Mutating a nanobody against ribosomal protein L38

The target was 60S ribosomal protein L38 from Mesangiospermae.

Target sequence: MPKQIHEIKDFLLTARRKDARSVRIKRTKDAVKFKVRCSRYLYTLCVHDTDKANKLKQSLPPGLNVQEV

Starting nanobody, numbered sequentially along the chain: QVQLVESGGGSVQPGESLRLSCQASGRGFSPDLMAWYRQAPGKQRELVARILKNGDTDYGDSAWGRFTISRDNTRNTVYLQMTSLNVEDTAVYYCNGELLDVGPDIIYTSYWGRGTQVTVSS

Predicted starting complex, target first:
């Protein structure tokens, strides 16, 4: 079940959870969407600033499977 | 300067309980995430329990159903209540705190305590 996250900090903390398995990144015209898959929920963050999105991608926890689509 | 100080470790018999405490000190220090890890001899350090500032908790497989992490924001302290202890729980237990700073750059800072020994033996 998808859940919306509104802040980069909350997304990064969610990605640090033990049950976080993968992150999918999708770039659109207006935003970059980050989705972290956890056991029960898919958590989604929309980032409208490309520089912030690039920094967020580089800051994802090591060992997490990251896929850009 | 920032310090994490563990207490409450000791020797107990199987089936007994212990409560570990970790006090974070340092003016203005309020970690986004606090965790307990443990390391038994010859094994890698493993997550026991984690609590985020918003109260969300996450537990390692070894803690399942027996351990409870909690946080007292007024004392800036995190606790690990351990019940039904067995010999496999024997390890050094480490307190971990992480600060995540999201500004022009994204910076993780990780702080570790020195550890407290827990020994479970007959």
């Amino acid at each position: 079940m998808p859940k919306q996250i509104h802040e980069i900090k909350d997304f990064l903390l969610t990605a640090r959870r033990k049950d976080a398995r993968s992150v999918r990144i999708k770039r659109t015209k207006d935003a970059v969407k980050f989705k972290v898959r956890c056991s029960r929920y898919l958590y989604t963050l929309c980032v409208h600033d490309t520089d912030k999105a690039n920094k967020l991608k580089q800051s994802l926890p090591p060992g997490l499977n990251v896929q850009e689509v | 300067q920032v310090q994490l100080v563990e207490s409450g470790g000791g020797s107990v018999q199987p089936g007994e309980s212990l409560r570990l405490s970790c006090q974070a000190s340092g003016r203005g220090f309020s970690p986004d995430l606090m965790a307990w890890y443990r390391q038994a001899p010859g094994k890698q350090r493993e997550l026991v329990a984690r609590i985020l500032k918003n109260g969300d908790t996450d537990y390692g497989d070894s803690a399942w159903g027996r351990f409870t992490i909690s946080r007292d924001n007024t004392r800036n302290t995190v606790y690990l209540q351990m019940t039904s202890l067995n010999v496999e729980d024997t390890a050094v237990y480490y307190c971990n705190g992480e600060l995540l700073d999201v500004g022009p750059d994204i910076i993780y800072t990780s702080y570790w305590g020195r550890g407290t020994q827990v020994t479970v033996s007959s």

None of these binders was made or assayed, and all structures and effects on binding are computed predictions.

1. The first mutant changed binder Asn54 to Ser in CDR2 and Val102 to Met in CDR3. It ranked far better than the start and became the running best. Met102 kept valine's contacts with target Ile8 and Lys9 and also reached Leu12, while Ser54 grazed target Asp10, where asparagine had made no stable contact. The nanobody shifted, bringing its Leu33 against target Leu13 and its Arg50 against target Arg17. The longer nonpolar methionine plausibly covered the target helix better, although the two mutations were not separated.

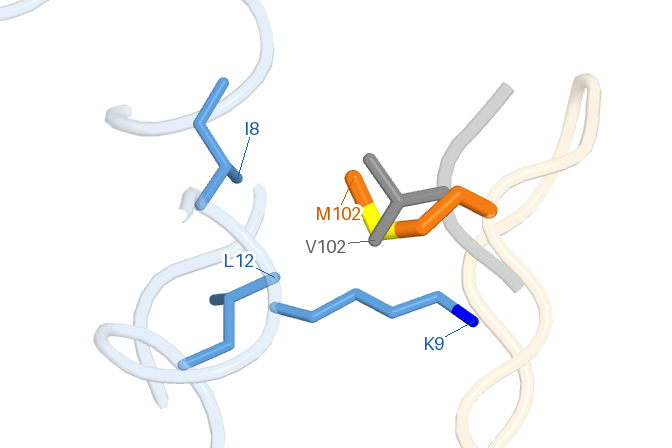
Val102 to Met, with the old side chain in gray, the new in orange, and target Ile8, Lys9 and Leu12 in blue. Each close-up shows one of several predicted models, with close polar atoms joined by dashes; the text follows the consensus of the predictions, so the two can differ.

2. Changing Leu100 to Trp and Tyr108 to Phe, both in CDR3, was predicted to be strongly deleterious. Leu100 had rested against target Lys9 and Leu12, with a backbone hydrogen bond to Lys9, and Tyr108 had covered target Leu13 and Arg16. The mutant could not be placed reliably on the target. Tryptophan may have been too bulky to sit so near the helix.

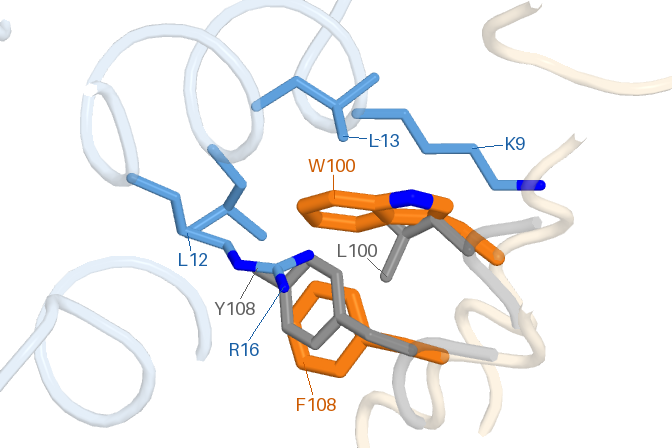
Leu100 to Trp and Tyr108 to Phe, beside target Lys9, Leu12, Leu13 and Arg16.

3. The single mutation of binder Met102 to Gln was predicted to weaken binding. Glutamine still touched target Lys9 but lost Ile8 and Leu12. The two side chains are similar in length, so the likely cause was polarity: an amide is a poor partner for these aliphatic residues.

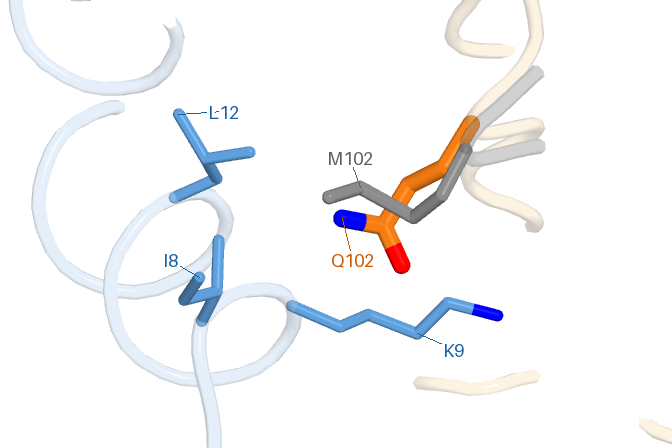
Met102 to Gln, with target Ile8, Lys9 and Leu12.

4. Mutating Glu98 to Tyr in CDR3 gave a design that ranked worse. Glutamate had lightly touched target Leu13 and Arg16, whereas tyrosine brushed only Leu13. Farther along the loop, Gly103 lost its backbone hydrogen bond to target Lys55, and Ile106 left target Leu12. The ring may have unsettled CDR3 while also removing a favorable charge near the arginine.

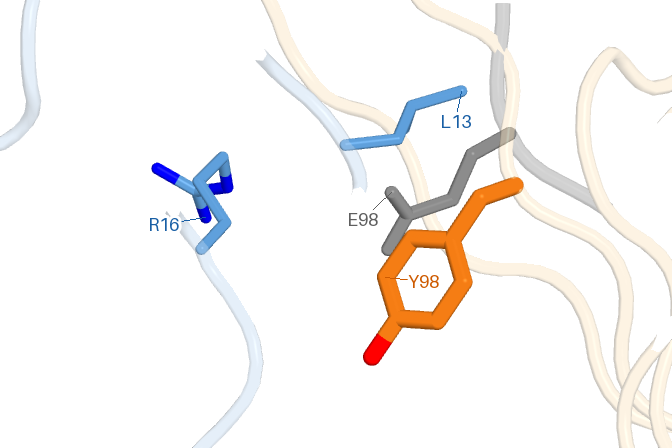
Glu98 to Tyr, near target Leu13 and Arg16.

5. This mutant combined Tyr59 to Arg in CDR2 with Gly103 to Glu and Tyr108 to Phe in CDR3, and it ranked far worse. The pose moved, and the backbone hydrogen bonds from binder positions 59 and 103 to target Arg40 and Lys55, respectively, disappeared. Phe108 kept target Arg16 but lost Leu13. Charge repulsion near target Arg40 or the loss of glycine's flexibility could have contributed.

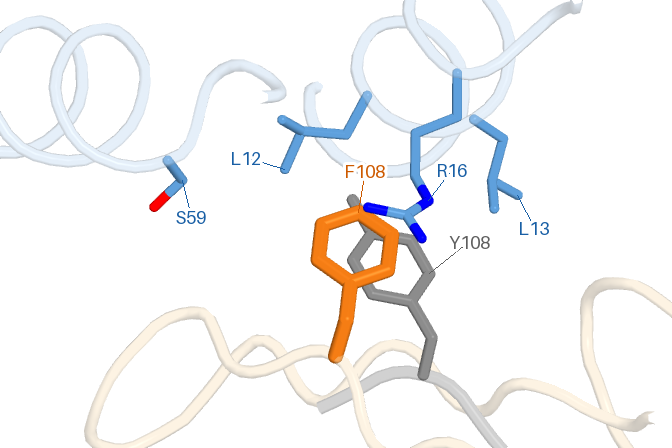
Tyr108 to Phe, with target Leu12, Leu13, Arg16 and Ser59.

6. Together, Asp32 to Gln in CDR1 and Pro104 to Glu and Tyr108 to Asp in CDR3 were predicted to weaken binding greatly. No dependable pose emerged. In the running best, Asp32 formed a salt bridge with target Lys9, Pro104 skimmed target Lys55, and Tyr108 lay on target Leu13 and Arg16. Neutralizing the aspartate and trading a ring for a small acid probably removed useful interactions.

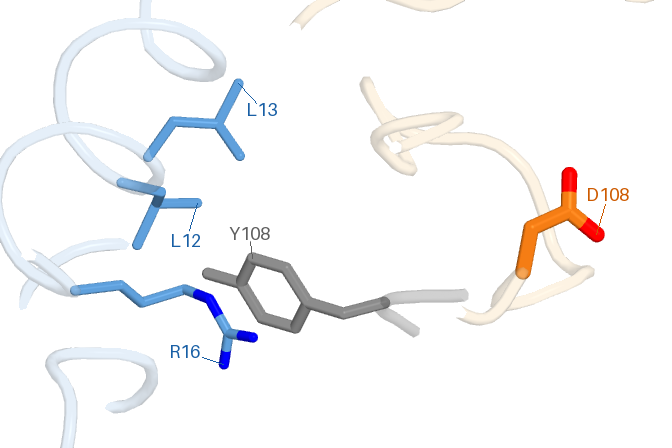
Tyr108 to Asp, overlaid on the earlier pose, with target Leu12, Leu13 and Arg16.

7. On its own, binder Leu100 to Tyr was predicted to be strongly deleterious. Leucine had fitted against target Lys9 and Leu12, but with tyrosine the complex could not be modelled with confidence. A single aromatic substitution was enough to do this, suggesting that space at position 100 was tight.

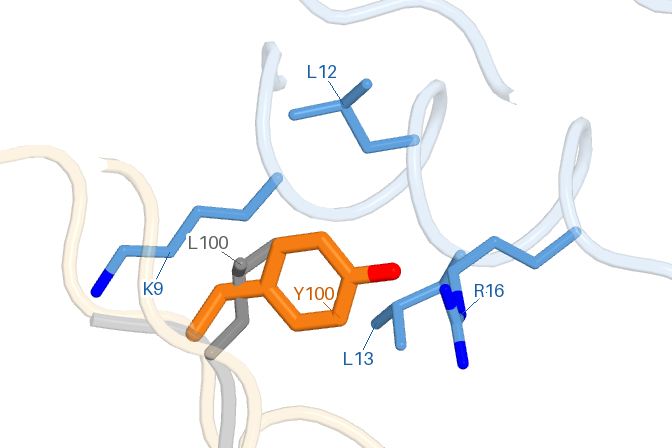
Leu100 to Tyr, with target Lys9, Leu12, Leu13 and Arg16.

8. The CDR2 mutation Leu52 to Asn ranked worse. Leucine had leaned on target Asp10 and Leu13, and asparagine found no lasting partner. The nanobody shifted, and its Asp58 lost a salt bridge to target Arg17. New hydrogen bonds formed elsewhere but apparently did not make up for the lost packing and ion pair.

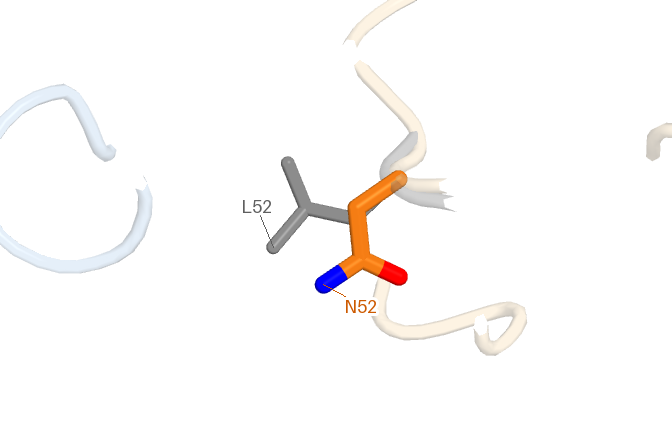
Leu52 to Asn, with the earlier binder overlaid on the new pose.

9. Reverting binder Ser54 to Asn while changing Leu100 to Phe was predicted to weaken binding sharply. Serine had only grazed target Asp10, whereas leucine had sat against target Lys9 and Leu12. The mutant's placement was too uncertain to assign contacts. Given mutant 7, the ring at position 100 was the likelier cause.

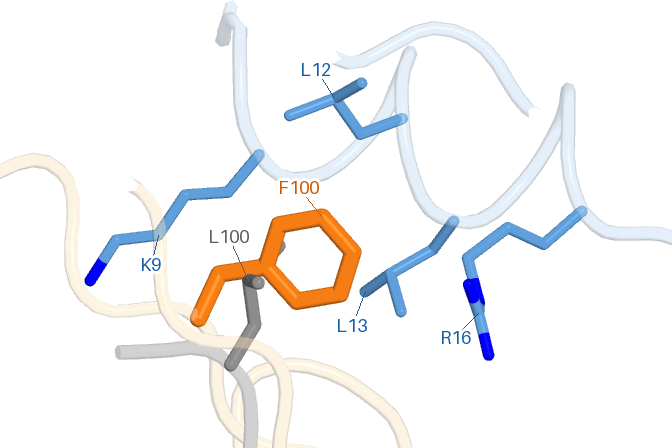
Leu100 to Phe, with target Lys9, Leu12, Leu13 and Arg16.

10. With Asp32 to Trp and Leu52 to Tyr, the nanobody ranked far worse and had no reliable pose. The mutations removed the acid that paired with target Lys9 and enlarged the side chain facing target Asp10 and Leu13. Lost charge, crowding along the helix, or both may have been responsible.

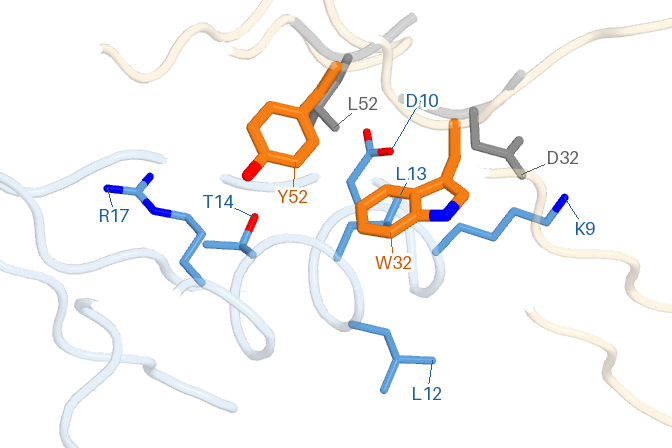
Asp32 to Trp and Leu52 to Tyr, overlaid on the earlier pose, with target residues including Lys9, Asp10 and Leu13.

11. Asp56 to Leu and Asp58 to Glu in CDR2, with Tyr108 to Arg in CDR3, were predicted to be roughly neutral and were not carried forward. Leu56 exchanged a salt bridge to target Lys3 for packing against Ile5 and Tyr43. Glu58 kept the bridge to target Arg17 but not to Arg40. Arg108 lost target Leu13 yet stayed against Arg16 despite their like charges. The new packing and a hydrogen bond from binder Ser54 to target Asp10 may have offset the losses.

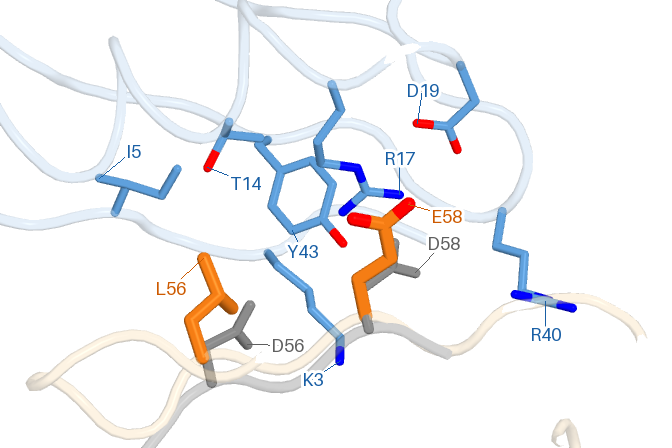
Asp56 to Leu and Asp58 to Glu, with target residues including Lys3, Ile5, Arg17, Arg40 and Tyr43.

12. The binder mutations Leu52 to Pro and Pro104 to Val were together predicted to be deleterious. Val104 made a backbone hydrogen bond to target Lys55, which proline had only skimmed. However, Pro52 lost leucine's contacts with target Asp10 and Leu13, and binder Leu33 also left Leu13. As in mutant 8, uncovering this part of the helix seemed costly.

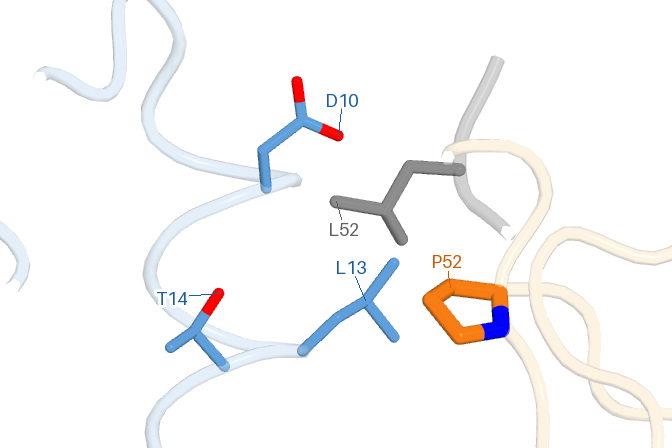
Leu52 to Pro, with target Asp10, Leu13 and Thr14.

13. A nanobody carrying Leu52 to Phe and Leu100 to Val ranked worse. Phe52 touched target Asp10 but no longer Leu13, and nearby Asp56 and Asp58 lost their salt bridges to target Lys3 and Arg40. Val100 kept its hold on target Lys9 and exchanged Leu12 for Leu13. The losses clustered in CDR2, suggesting that the ring disturbed that loop.

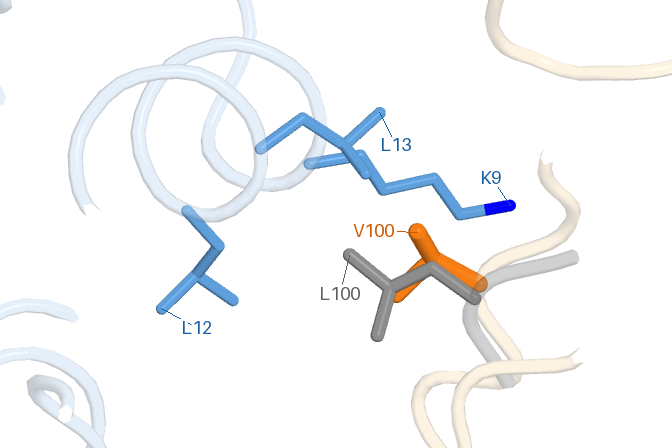
Leu100 to Val, with target Lys9, Leu12 and Leu13.

14. Shortening Ile106 to Val in CDR3 was predicted to be about neutral, and the running best was unchanged. Valine retained target Leu12 and Ser59 but no longer reached Lys55. The contact afforded by isoleucine's extra carbon apparently mattered little.

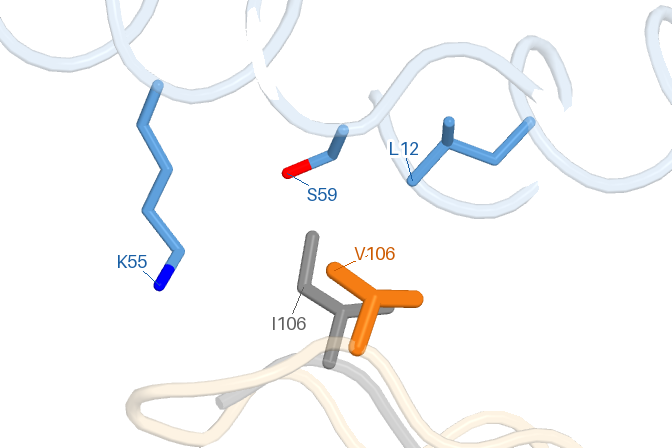
Ile106 to Val, with target Leu12, Lys55 and Ser59.

15. Made alone, binder Leu100 to Val was predicted to strengthen binding, and this mutant became the running best. Valine preserved the packing and backbone hydrogen bond with target Lys9 while switching from Leu12 to Leu13. A compact branched side chain probably fitted the space that seemed too tight for rings. The result also pointed to Phe52 as the liability in mutant 13.

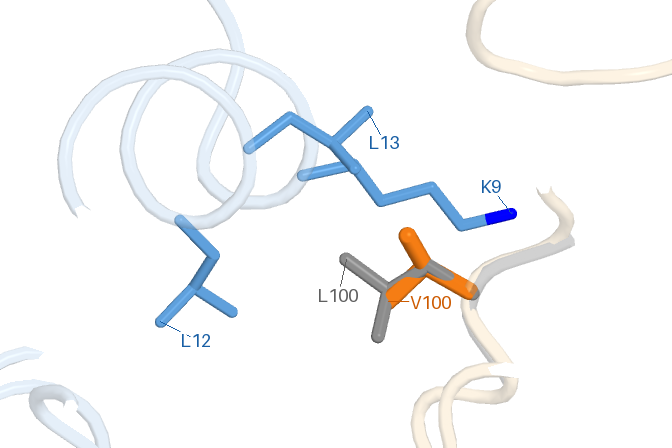
Leu100 to Val, beside target Lys9, Leu12 and Leu13.

16. Combining Asp32 to Glu, Arg50 to His and Pro104 to Arg, one in each CDR, gave a mutant that ranked far worse. Glu32 kept the salt bridge to target Lys9 and gained Leu13, which binder Leu52 lost. His50 still lay against target Arg17, and position 104 still grazed target Lys55. These modest changes in contact did not explain so large a drop.

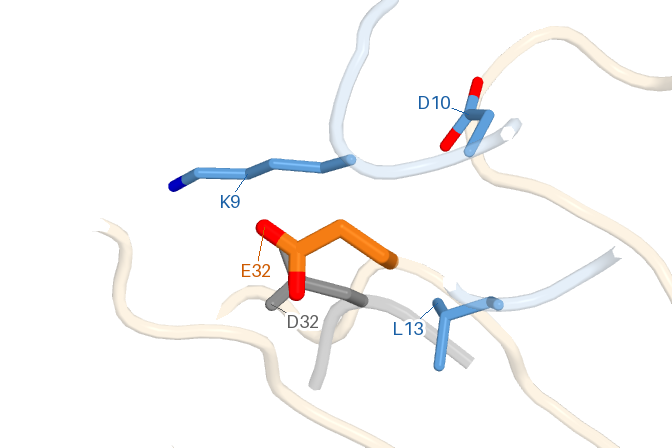
Asp32 to Glu, with target Lys9, Asp10 and Leu13.

17. Pro31 to Leu in CDR1, Thr57 to Ala in CDR2 and Thr109 to Ser in CDR3 were jointly predicted to be beneficial, and all entered the running best. None of the old side chains had held a stable contact, and afterward only Ala57 brushed the target, at Lys3. The contacts did not account for the gain, and no single mutation could be credited.

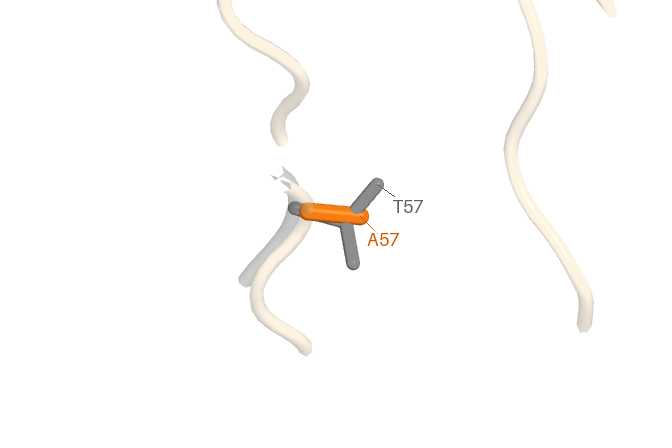
Thr57 to Ala in the nanobody.

18. Changing binder Tyr59 to Glu and Tyr108 to Lys was predicted to be strongly deleterious. Position 59 lost its backbone hydrogen bond to target Arg40, and binder Asp58 lost its salt bridge to the same residue. Lys108 merely grazed target Arg16 and Ser59, where tyrosine had covered Leu13 and Arg16. Either mutation could have caused the drop, and the added acid found no partner on this basic surface.

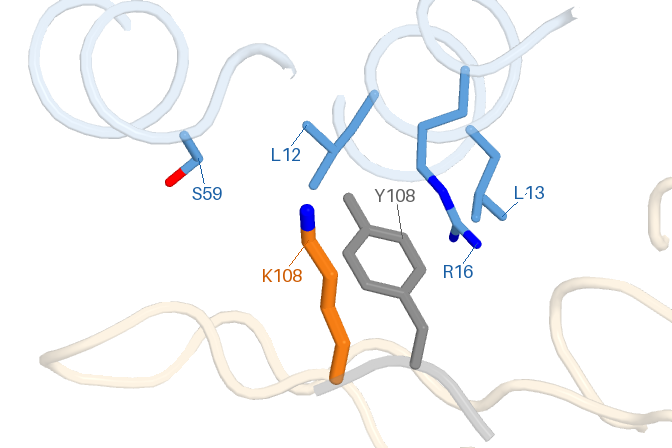
Tyr108 to Lys, with target Leu12, Leu13, Arg16 and Ser59.

The best design overall was mutant 17, which ranked far better than the start and had a confidently predicted interface. It carried Pro31 to Leu, Asn54 to Ser, Thr57 to Ala, Leu100 to Val, Val102 to Met and Thr109 to Ser.

Final sequence: QVQLVESGGGSVQPGESLRLSCQASGRGFSLDLMAWYRQAPGKQRELVARILKSGDADYGDSAWGRFTISRDNTRNTVYLQMTSLNVEDTAVYYCNGELVDMGPDIIYSSYWGRGTQVTVSS

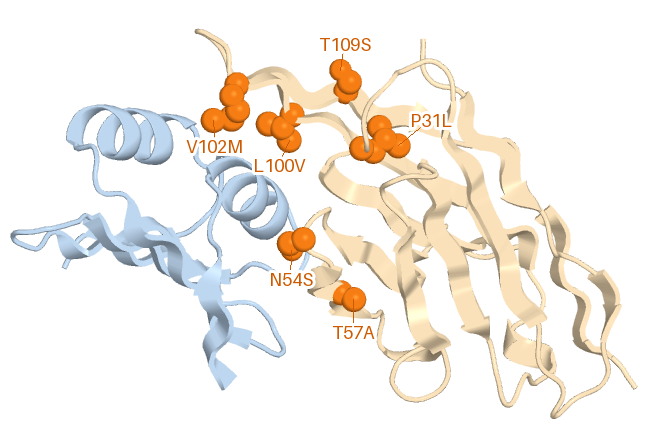
The final complex, with the target in pale blue, the binder in pale orange and side chains that differ from the start as orange spheres.

The predictions favored a binder that covered target Ile8, Lys9, Leu12 and Leu13 with nonpolar side chains of suitable size: compact valine at binder position 100, long methionine at 102 and leucine at 52, with either isoleucine or valine at 106. Binder Tyr108 extended this cover to target Arg16. Around that patch, binder Asp32, Asp56, Asp58 and Asp61 paired with the target's basic Lys9, Lys3, Arg17 and Arg40, while binder Tyr59 and Gly103 made backbone hydrogen bonds to target Arg40 and Lys55.

In the binder, the predictions argued against aromatic rings at 100 or 52, polar amides at 52 or 102, and tyrosine at 98. They also favored keeping Asp32, Tyr59 and Tyr108, though less certainly, because these were changed only alongside other residues and one mutant with Arg108 was about neutral.